The target is thioredoxin, a small redox protein.

Its sequence: MKIEIYGTGCAKCRKLYQMVTETVKEMGVQAEVVKIEDLQAMMDKGVMITPALFINGEAVSAGRVPKKEEIVRMIKGDDN

The starting binder, an antibody Fv: VH: QVQLQESGPGLVKPSQTLSLTCSFSGFSLSSSRAAVGWIRQPSGKGLEWLAYIYSNDNKDYNPSLKSRLTISKDTSKNQVSLKITSVTAADTAVYFCARVILKTFDYWGQGTLVTVSS VL: DIQMTQSTSSLSASVGDRVTITCRASQRINKWLAWYQQKPGKAVKLLIYYASLLESGVPSRFSGSGSGTDYTLTISSLQQEDFATYFCQQAFDVPATFGQGTKLEIK

The predicted pose of the binder on its target:
Amino acid sequence: MKIEIYGTGCAKCRKLYQMVTETVKEMGVQAEVVKIEDLQAMMDKGVMITPALFINGEAVSAGRVPKKEEIVRMIKGDDN
Amino acid sequence: QVQLQESGPGLVKPSQTLSLTCSFSGFSLSSSRAAVGWIRQPSGKGLEWLAYIYSNDNKDYNPSLKSRLTISKDTSKNQVSLKITSVTAADTAVYFCARVILKTFDYWGQGTLVTVSS
Amino acid sequence: DIQMTQSTSSLSASVGDRVTITCRASQRINKWLAWYQQKPGKAVKLLIYYASLLESGVPSRFSGSGSGTDYTLTISSLQQEDFATYFCQQAFDVPATFGQGTKLEIK
């Protein structure tokens, strides 16, 4: 599983990275969690609003820090 | 040909609510990942950011004013509105709306002057 | 909040001069800095984004540089139409914050 967080490195971006990293660890999921702070990478991905969260290449949130329970559901892939 | 234009009341009395509208063309908030923001400038002074509204309806407010600010959008009309409650003379300024890409303001309106005076 | 400081509020120069305007952030902002030009009665114009990238349609005499906390806008050969006020703005975090402005006056 690859989880990508696009952002400038600001407070929301750091909070999201910390929450995702902790959630992945608590769930026992093997995931590569990466921060992407490069402008060209954001432009190439079509990211216009930060922070932006991607799970396995799919955009799951933008412009906010989701609640932990939302992050758990996004990682499980179980939205019913 | 991105264009934005502000409209507002010109004159507002203290304690009233200031209502501003931004009408824009050349982009849409329904299908784009852009945002619209409001910035103000008191006469002879610097620029103060007020709020963002994003295409996904998320919002950010300047924390120094957040209890008095409400931003909203009408995507079908290409309009964004800002309300400021309980105005004082300190709210006298030129008000700008602008398109926002990655927190940068790439296109601005001409601005509209709002004077708060009794 | 990230404070943006333009230490020079007013600057006089002659047509043809090289002009440099500085901007300092109260913390590192990872090149998320923009420069704007404001003229009376005109819409504010974006000149530079991401510290050094030139906005489309902006003359090549404008350039930006810097990293960390210290950033500069340079006009390599000042033209009469460059008489304006210049603002920096950090695009790193919310709230968005601007420098106080530097008014460029032609001698």

The site is mostly loops, including Thr8 to Cys10, Gly46 to Pro51 and Ala62 to Arg64, with helices supplying Lys12, Leu39 and Met42. Binder residues are labelled HC (heavy chain) or LC (light chain), unlabelled residues are the target's, and numbering runs sequentially along each chain. All structures and binding effects here are computed, not measured in a laboratory. Each variant is compared with its parent, the best design so far.

HC Ile101→Thr likely makes a better binder than the parent. Both side chains rest against Met48, and elsewhere LC Asp93 gains a hydrogen bond to the Ala11 backbone. The smaller threonine may let the antibody settle differently. The swap is kept.

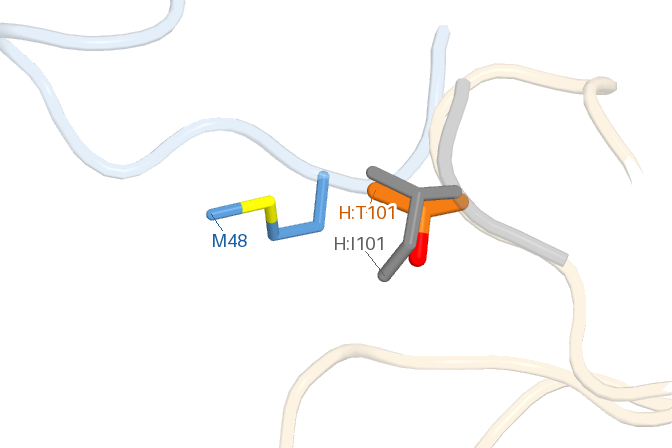
HC Ile101→Thr beside Met48, with the old side chain gray, the new one orange and the target blue. These views use one predicted model apiece and draw its polar contacts as dashes; the text follows the consensus of the predictions, so the two can differ.

Upon LC Tyr49→Asp and LC Phe92→His, the complex is predicted to form far less readily. In the parent, the tyrosine grazes Leu39, while the phenylalanine covers Thr8, Gly9 and Cys10. The variant cannot be placed reliably, so lost nonpolar packing is only a possible cause. The parent stays.

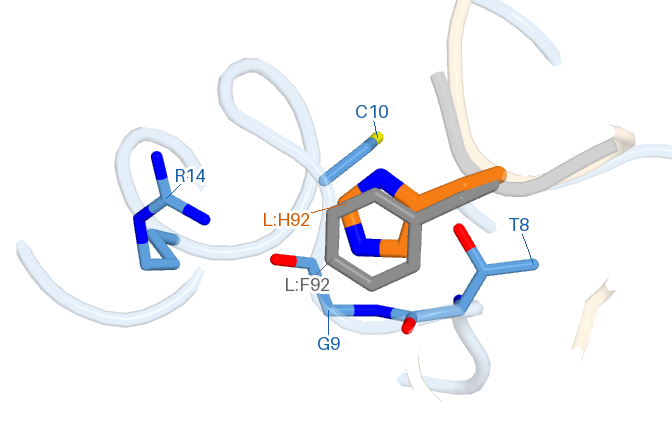
LC Phe92→His with Thr8, Gly9, Cys10 and Arg14.

The variant with HC Leu102→Trp and LC Asp93→Leu is predicted to bind worse. The original leucine lies against Met42 and Met48, and the aspartate touches Cys10 and hydrogen-bonds to Ala11. The new arrangement is uncertain, but added bulk or the lost carboxylate could be responsible. Both swaps are dropped.

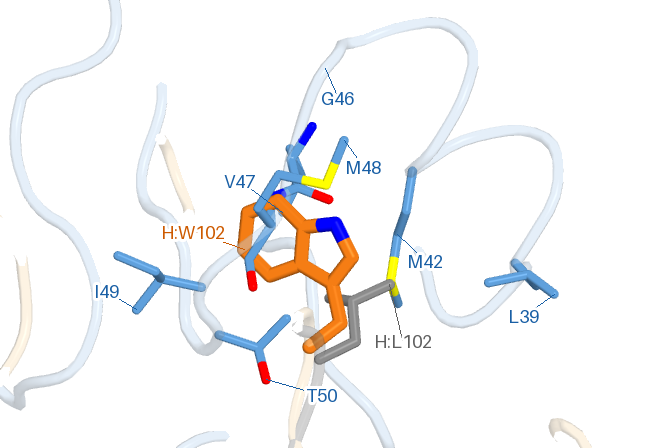
HC Leu102→Trp laid onto the parent's pose, near Met42, Val47 and Met48.

HC Val36→Met likely leaves the binder on par with the parent. Neither side chain makes lasting contact with the target, which fits the unchanged result. Valine stays.

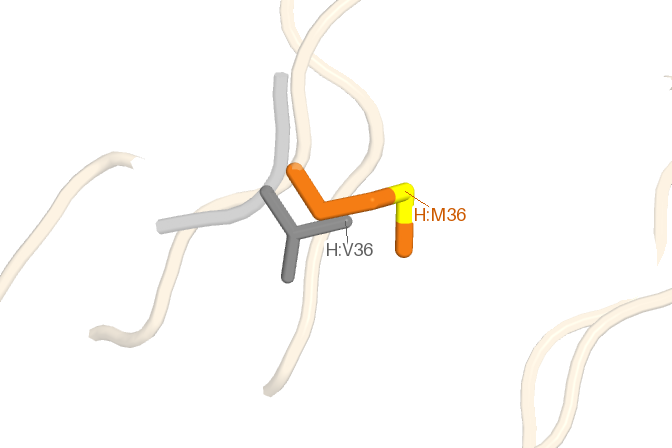
HC Val36→Met, with no target residue close enough to draw.

With HC Lys103→Arg and LC Ala51→Ser, the complex is expected to form more readily. Lysine's hydrogen bonds to Thr50 give way to an arginine that only brushes Thr8, Cys10, Thr50 and Pro51. LC position 51 has no steady contact before or after. The contacts do not explain the gain, and neither swap can take sole credit. Both are carried forward.

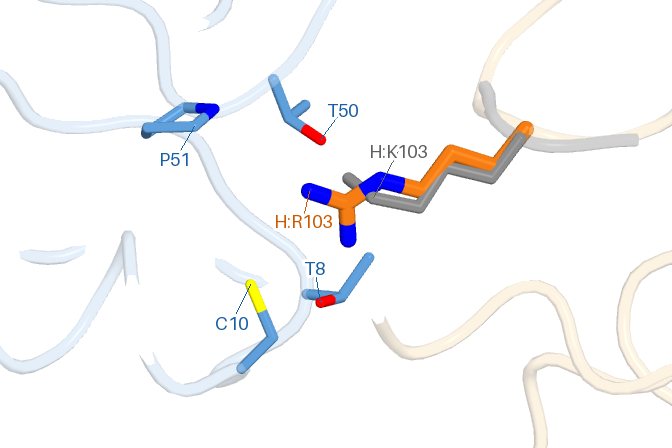
HC Lys103→Arg among Thr8, Cys10, Thr50 and Pro51.

The HC Arg103→Phe variant is predicted to bind about as well as the parent. Arginine's faint contacts shrink to a light touch on Thr50, suggesting that positive charge is not essential here. Arginine remains.

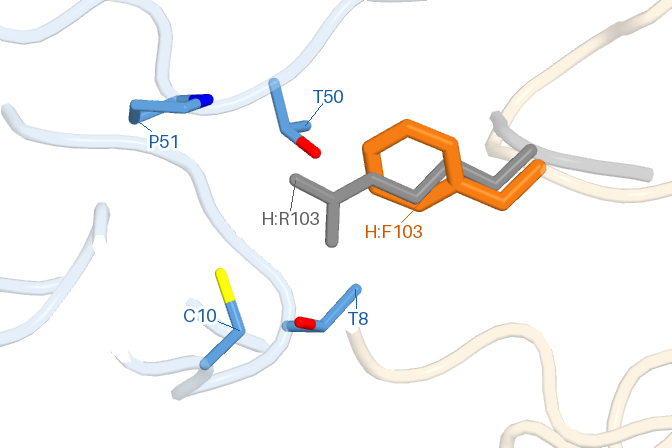
HC Arg103→Phe among Thr8, Cys10, Thr50 and Pro51.

HC Asn56→Trp gives a binder expected to match the parent. A hydrogen bond to the Ala62 backbone is traded for ring packing on Ser61 and Ala62. Other contacts shift too: HC Asn58 gains a bond to Gly63, for example, while LC Asp93 loses its bond to Ala11. Gains and losses may cancel, and the swap is not kept.

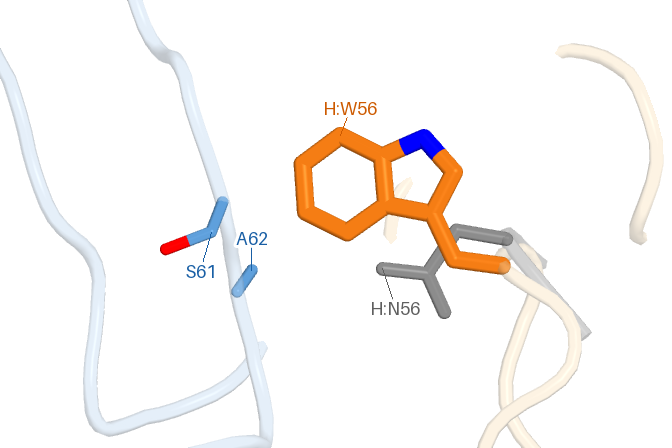
HC Asn56→Trp beside Ser61 and Ala62.

Upon HC Leu102→Phe and LC Asp93→Trp, the modelled complex forms far less readily. Aromatic rings replace both the leucine against Met42 and Met48 and the aspartate beside Cys10 and Ala11. Either might crowd the interface, though no dependable structure emerges to show it. The parent stands.

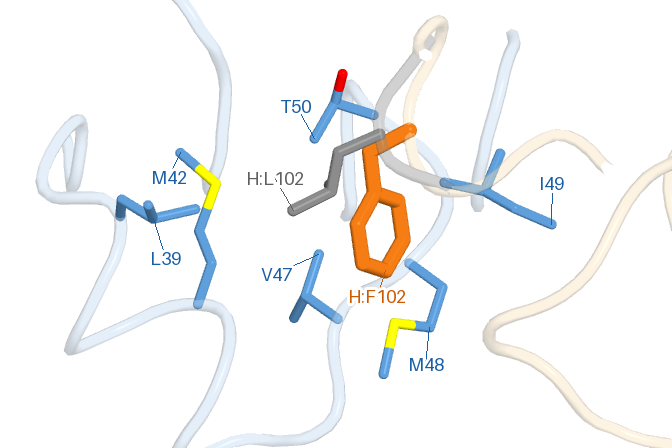
HC Leu102→Phe laid onto the parent's pose, near Leu39, Met42 and Met48.

The LC Leu53→Glu variant is predicted to bind better. Both residues merely skim Leu39, so direct contacts offer little explanation. A charged side chain may suit this edge of the interface, where water is probably close. Glutamate joins the parent.

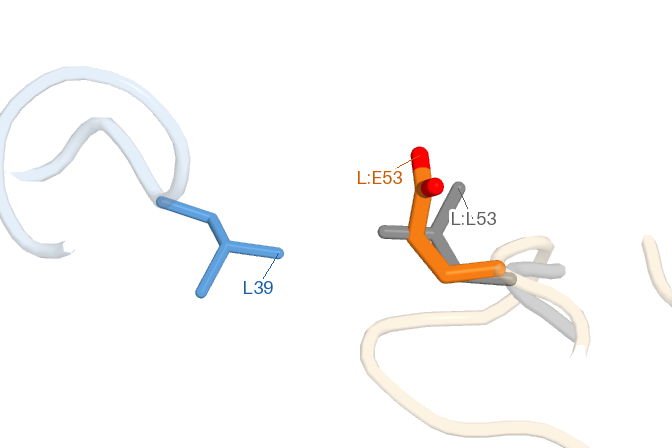
LC Leu53→Glu beside Leu39.

HC Asn58→Asp with LC Tyr50→Asn likely makes a poorer binder. HC Asn58 hydrogen-bonds to the Ala62 backbone and leans on Arg64, whereas aspartate hardly engages either, despite a charge opposite to arginine's. The LC asparagine still meets Leu39 but offers less surface than tyrosine. Losing either the amide donor or the ring could matter, and both swaps are discarded.

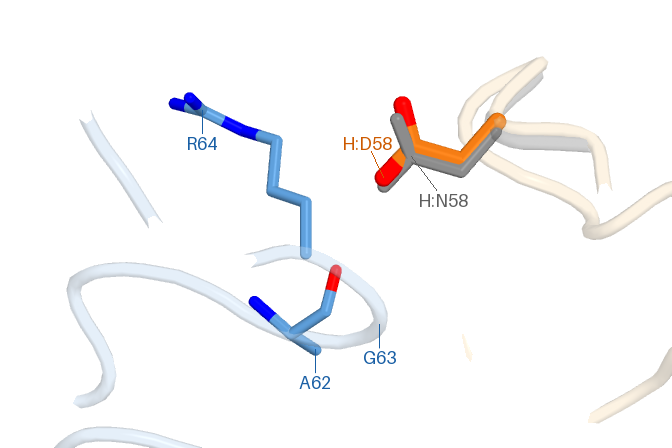
HC Asn58→Asp with Ala62, Gly63 and Arg64.

With HC Asn56→Gly and LC Phe92→Asp, the complex is predicted to form far less readily. Glycine gives up the bond to Ala62. Aspartate keeps the backbone hydrogen bond to Thr8 and adds one to Gly9, but packing on Thr8 and Cys10 disappears, as does the bond from LC Asn30 to Thr8. New polar contacts, including those from HC Arg103 to Thr50, apparently cannot compensate. The parent stays.

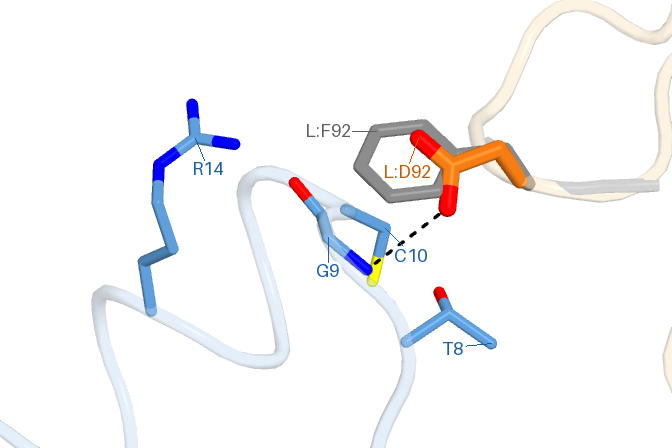
LC Phe92→Asp with Thr8, Gly9, Cys10 and Arg14.

The variant with HC Ala35→Ser and LC Tyr49→Arg is expected to bind better. Serine just reaches Ile49, where alanine has no steady contact. Arginine, at a framework position, lies against Leu39 as tyrosine does, plausibly through its nonpolar stem. These small changes do not reveal which swap helps, and both are kept.

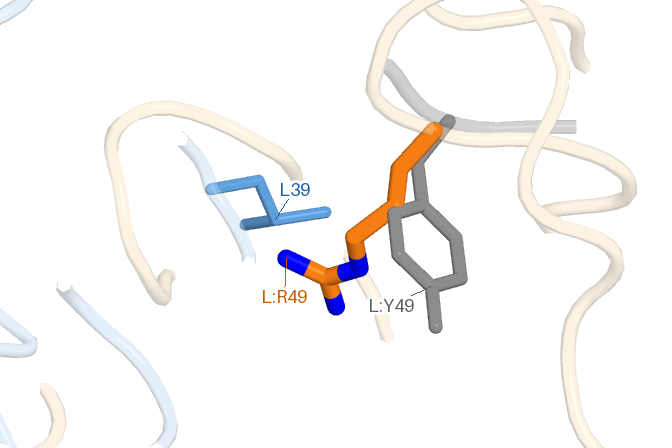
LC Tyr49→Arg beside Leu39.

LC Trp32→Tyr with LC Asp93→Phe likely makes a far poorer binder. The parent's tryptophan spans Thr8, Leu39 and Met42, and its aspartate sits against Cys10. A smaller ring may fail to bridge loop and helix, or phenylalanine may fit badly, but the variant's placement is too uncertain to tell. Neither swap is kept.

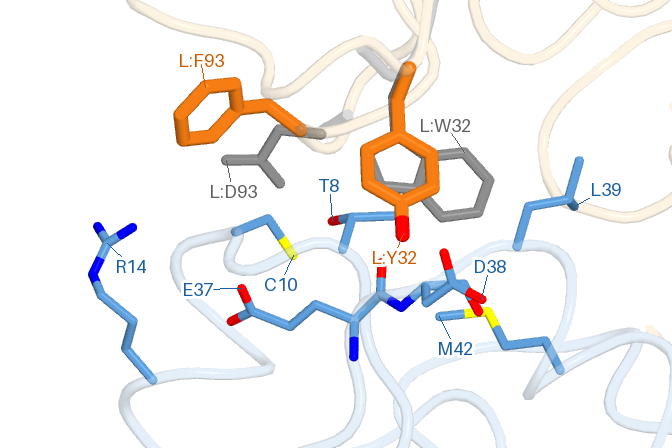
LC Trp32→Tyr and LC Asp93→Phe laid onto the parent's pose, near Thr8, Cys10, Leu39 and Met42.

Upon LC Tyr50→Ser and LC Phe92→His, the computed complex forms far less readily. Serine still contacts Leu39. Histidine holds on to Thr8, backbone hydrogen bond included, but no longer covers Gly9 and Cys10. HC Arg103 gains a bond to Thr50, which seems a poor return for the lost nonpolar surface. The parent is unchanged.

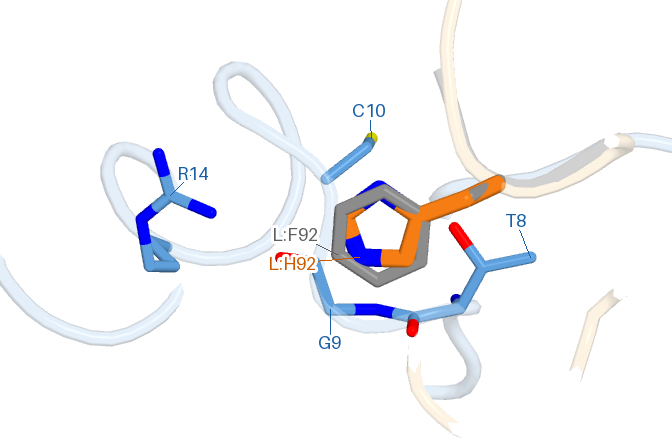
LC Phe92→His near Thr8, Gly9, Cys10 and Arg14.

The HC Leu102→Phe variant is predicted to bind worse. Leucine nestles among Met42, Val47 and Met48, and its backbone hydrogen-bonds to that of Met48. Phenylalanine reaches Leu39 and Met43 but loses Val47 and the backbone bond. The larger ring probably pushes the main chains out of register, so leucine stays.

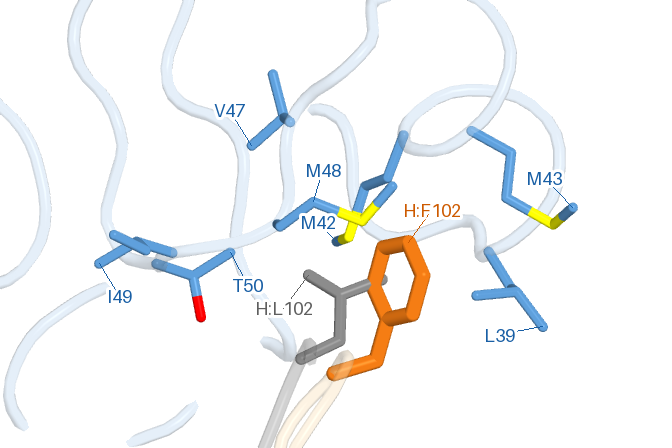
HC Leu102→Phe among Leu39, Met42, Met43, Val47 and Met48.

HC Ser35→Met likely yields a binder on par with the parent. Methionine turns a glancing touch on Ile49 into real packing, but HC Asn58 loses its hydrogen bond to Ala62, perhaps offsetting that gain. Serine is retained.

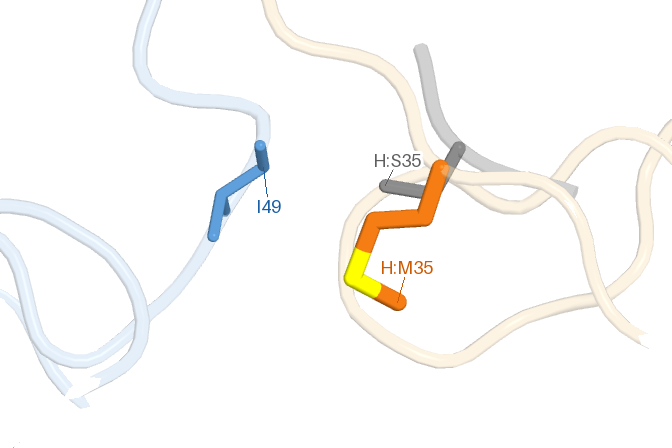
HC Ser35→Met beside Ile49.

With LC Asp93→Trp, the complex is predicted to form far less readily. Aspartate fits against Cys10, while the tryptophan variant finds no trustworthy binding geometry. This swap is enough by itself, and the earlier variants carrying leucine, tryptophan or phenylalanine here also fare poorly. The spot probably disfavors bulky hydrophobic residues, and aspartate stays.

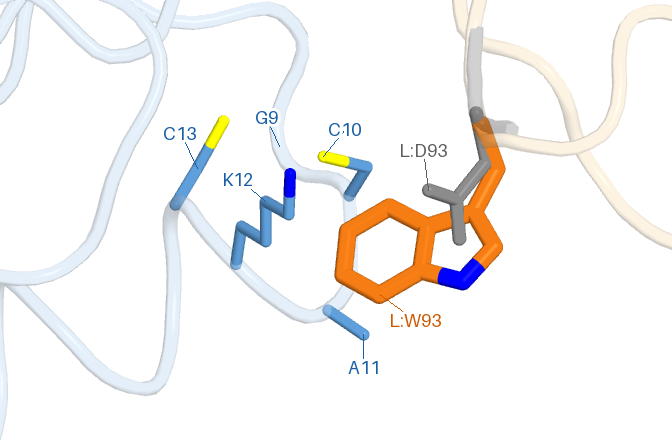
LC Asp93→Trp laid onto the parent's pose, near Cys10, Ala11 and Lys12.

The best design overall: VH: QVQLQESGPGLVKPSQTLSLTCSFSGFSLSSSRASVGWIRQPSGKGLEWLAYIYSNDNKDYNPSLKSRLTISKDTSKNQVSLKITSVTAADTAVYFCARVTLRTFDYWGQGTLVTVSS VL: DIQMTQSTSSLSASVGDRVTITCRASQRINKWLAWYQQKPGKAVKLLIRYSSELESGVPSRFSGSGSGTDYTLTISSLQQEDFATYFCQQAFDVPATFGQGTKLEIK

It carries HC Ala35→Ser, HC Ile101→Thr, HC Lys103→Arg, LC Tyr49→Arg, LC Ala51→Ser and LC Leu53→Glu. It is predicted to bind far better than the starting design, and its interface is modelled with confidence.

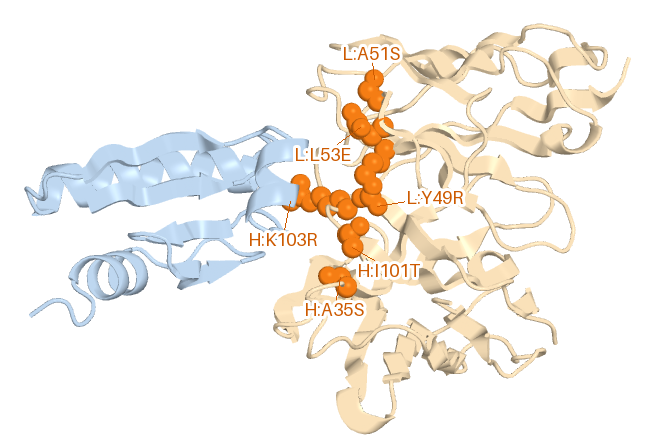
The whole final complex, with the target pale blue, the binder pale orange and the changed side chains as orange spheres.

For this target, the predictions favor preserving a closely fitted, largely nonpolar core. HC Leu102 supplies a medium aliphatic side chain for Met42, Val47 and Met48 while pairing with the Met48 backbone. LC Asp93 supplies a small polar one beside Cys10. The rings of LC Trp32, LC Tyr50 and LC Phe92 cover the Thr8 loop and Leu39 and appear worth keeping, although that evidence comes from paired swaps, as it does for the amide of HC Asn58. HC Arg33 on Met48, HC Tyr54 on Ile49 and the salt bridge from HC Asp60 to Lys12 persist but are untested.

The predicted gains lie around this core: threonine at HC 101, glutamate at LC 53, and the paired swaps that bring in arginine and serine. HC positions 35, 56 and 103 accept large nonpolar side chains without clear benefit. The changes to avoid are aromatic bulk at HC 102, large hydrophobic residues at LC 93 and, probably, polar replacements for LC Phe92.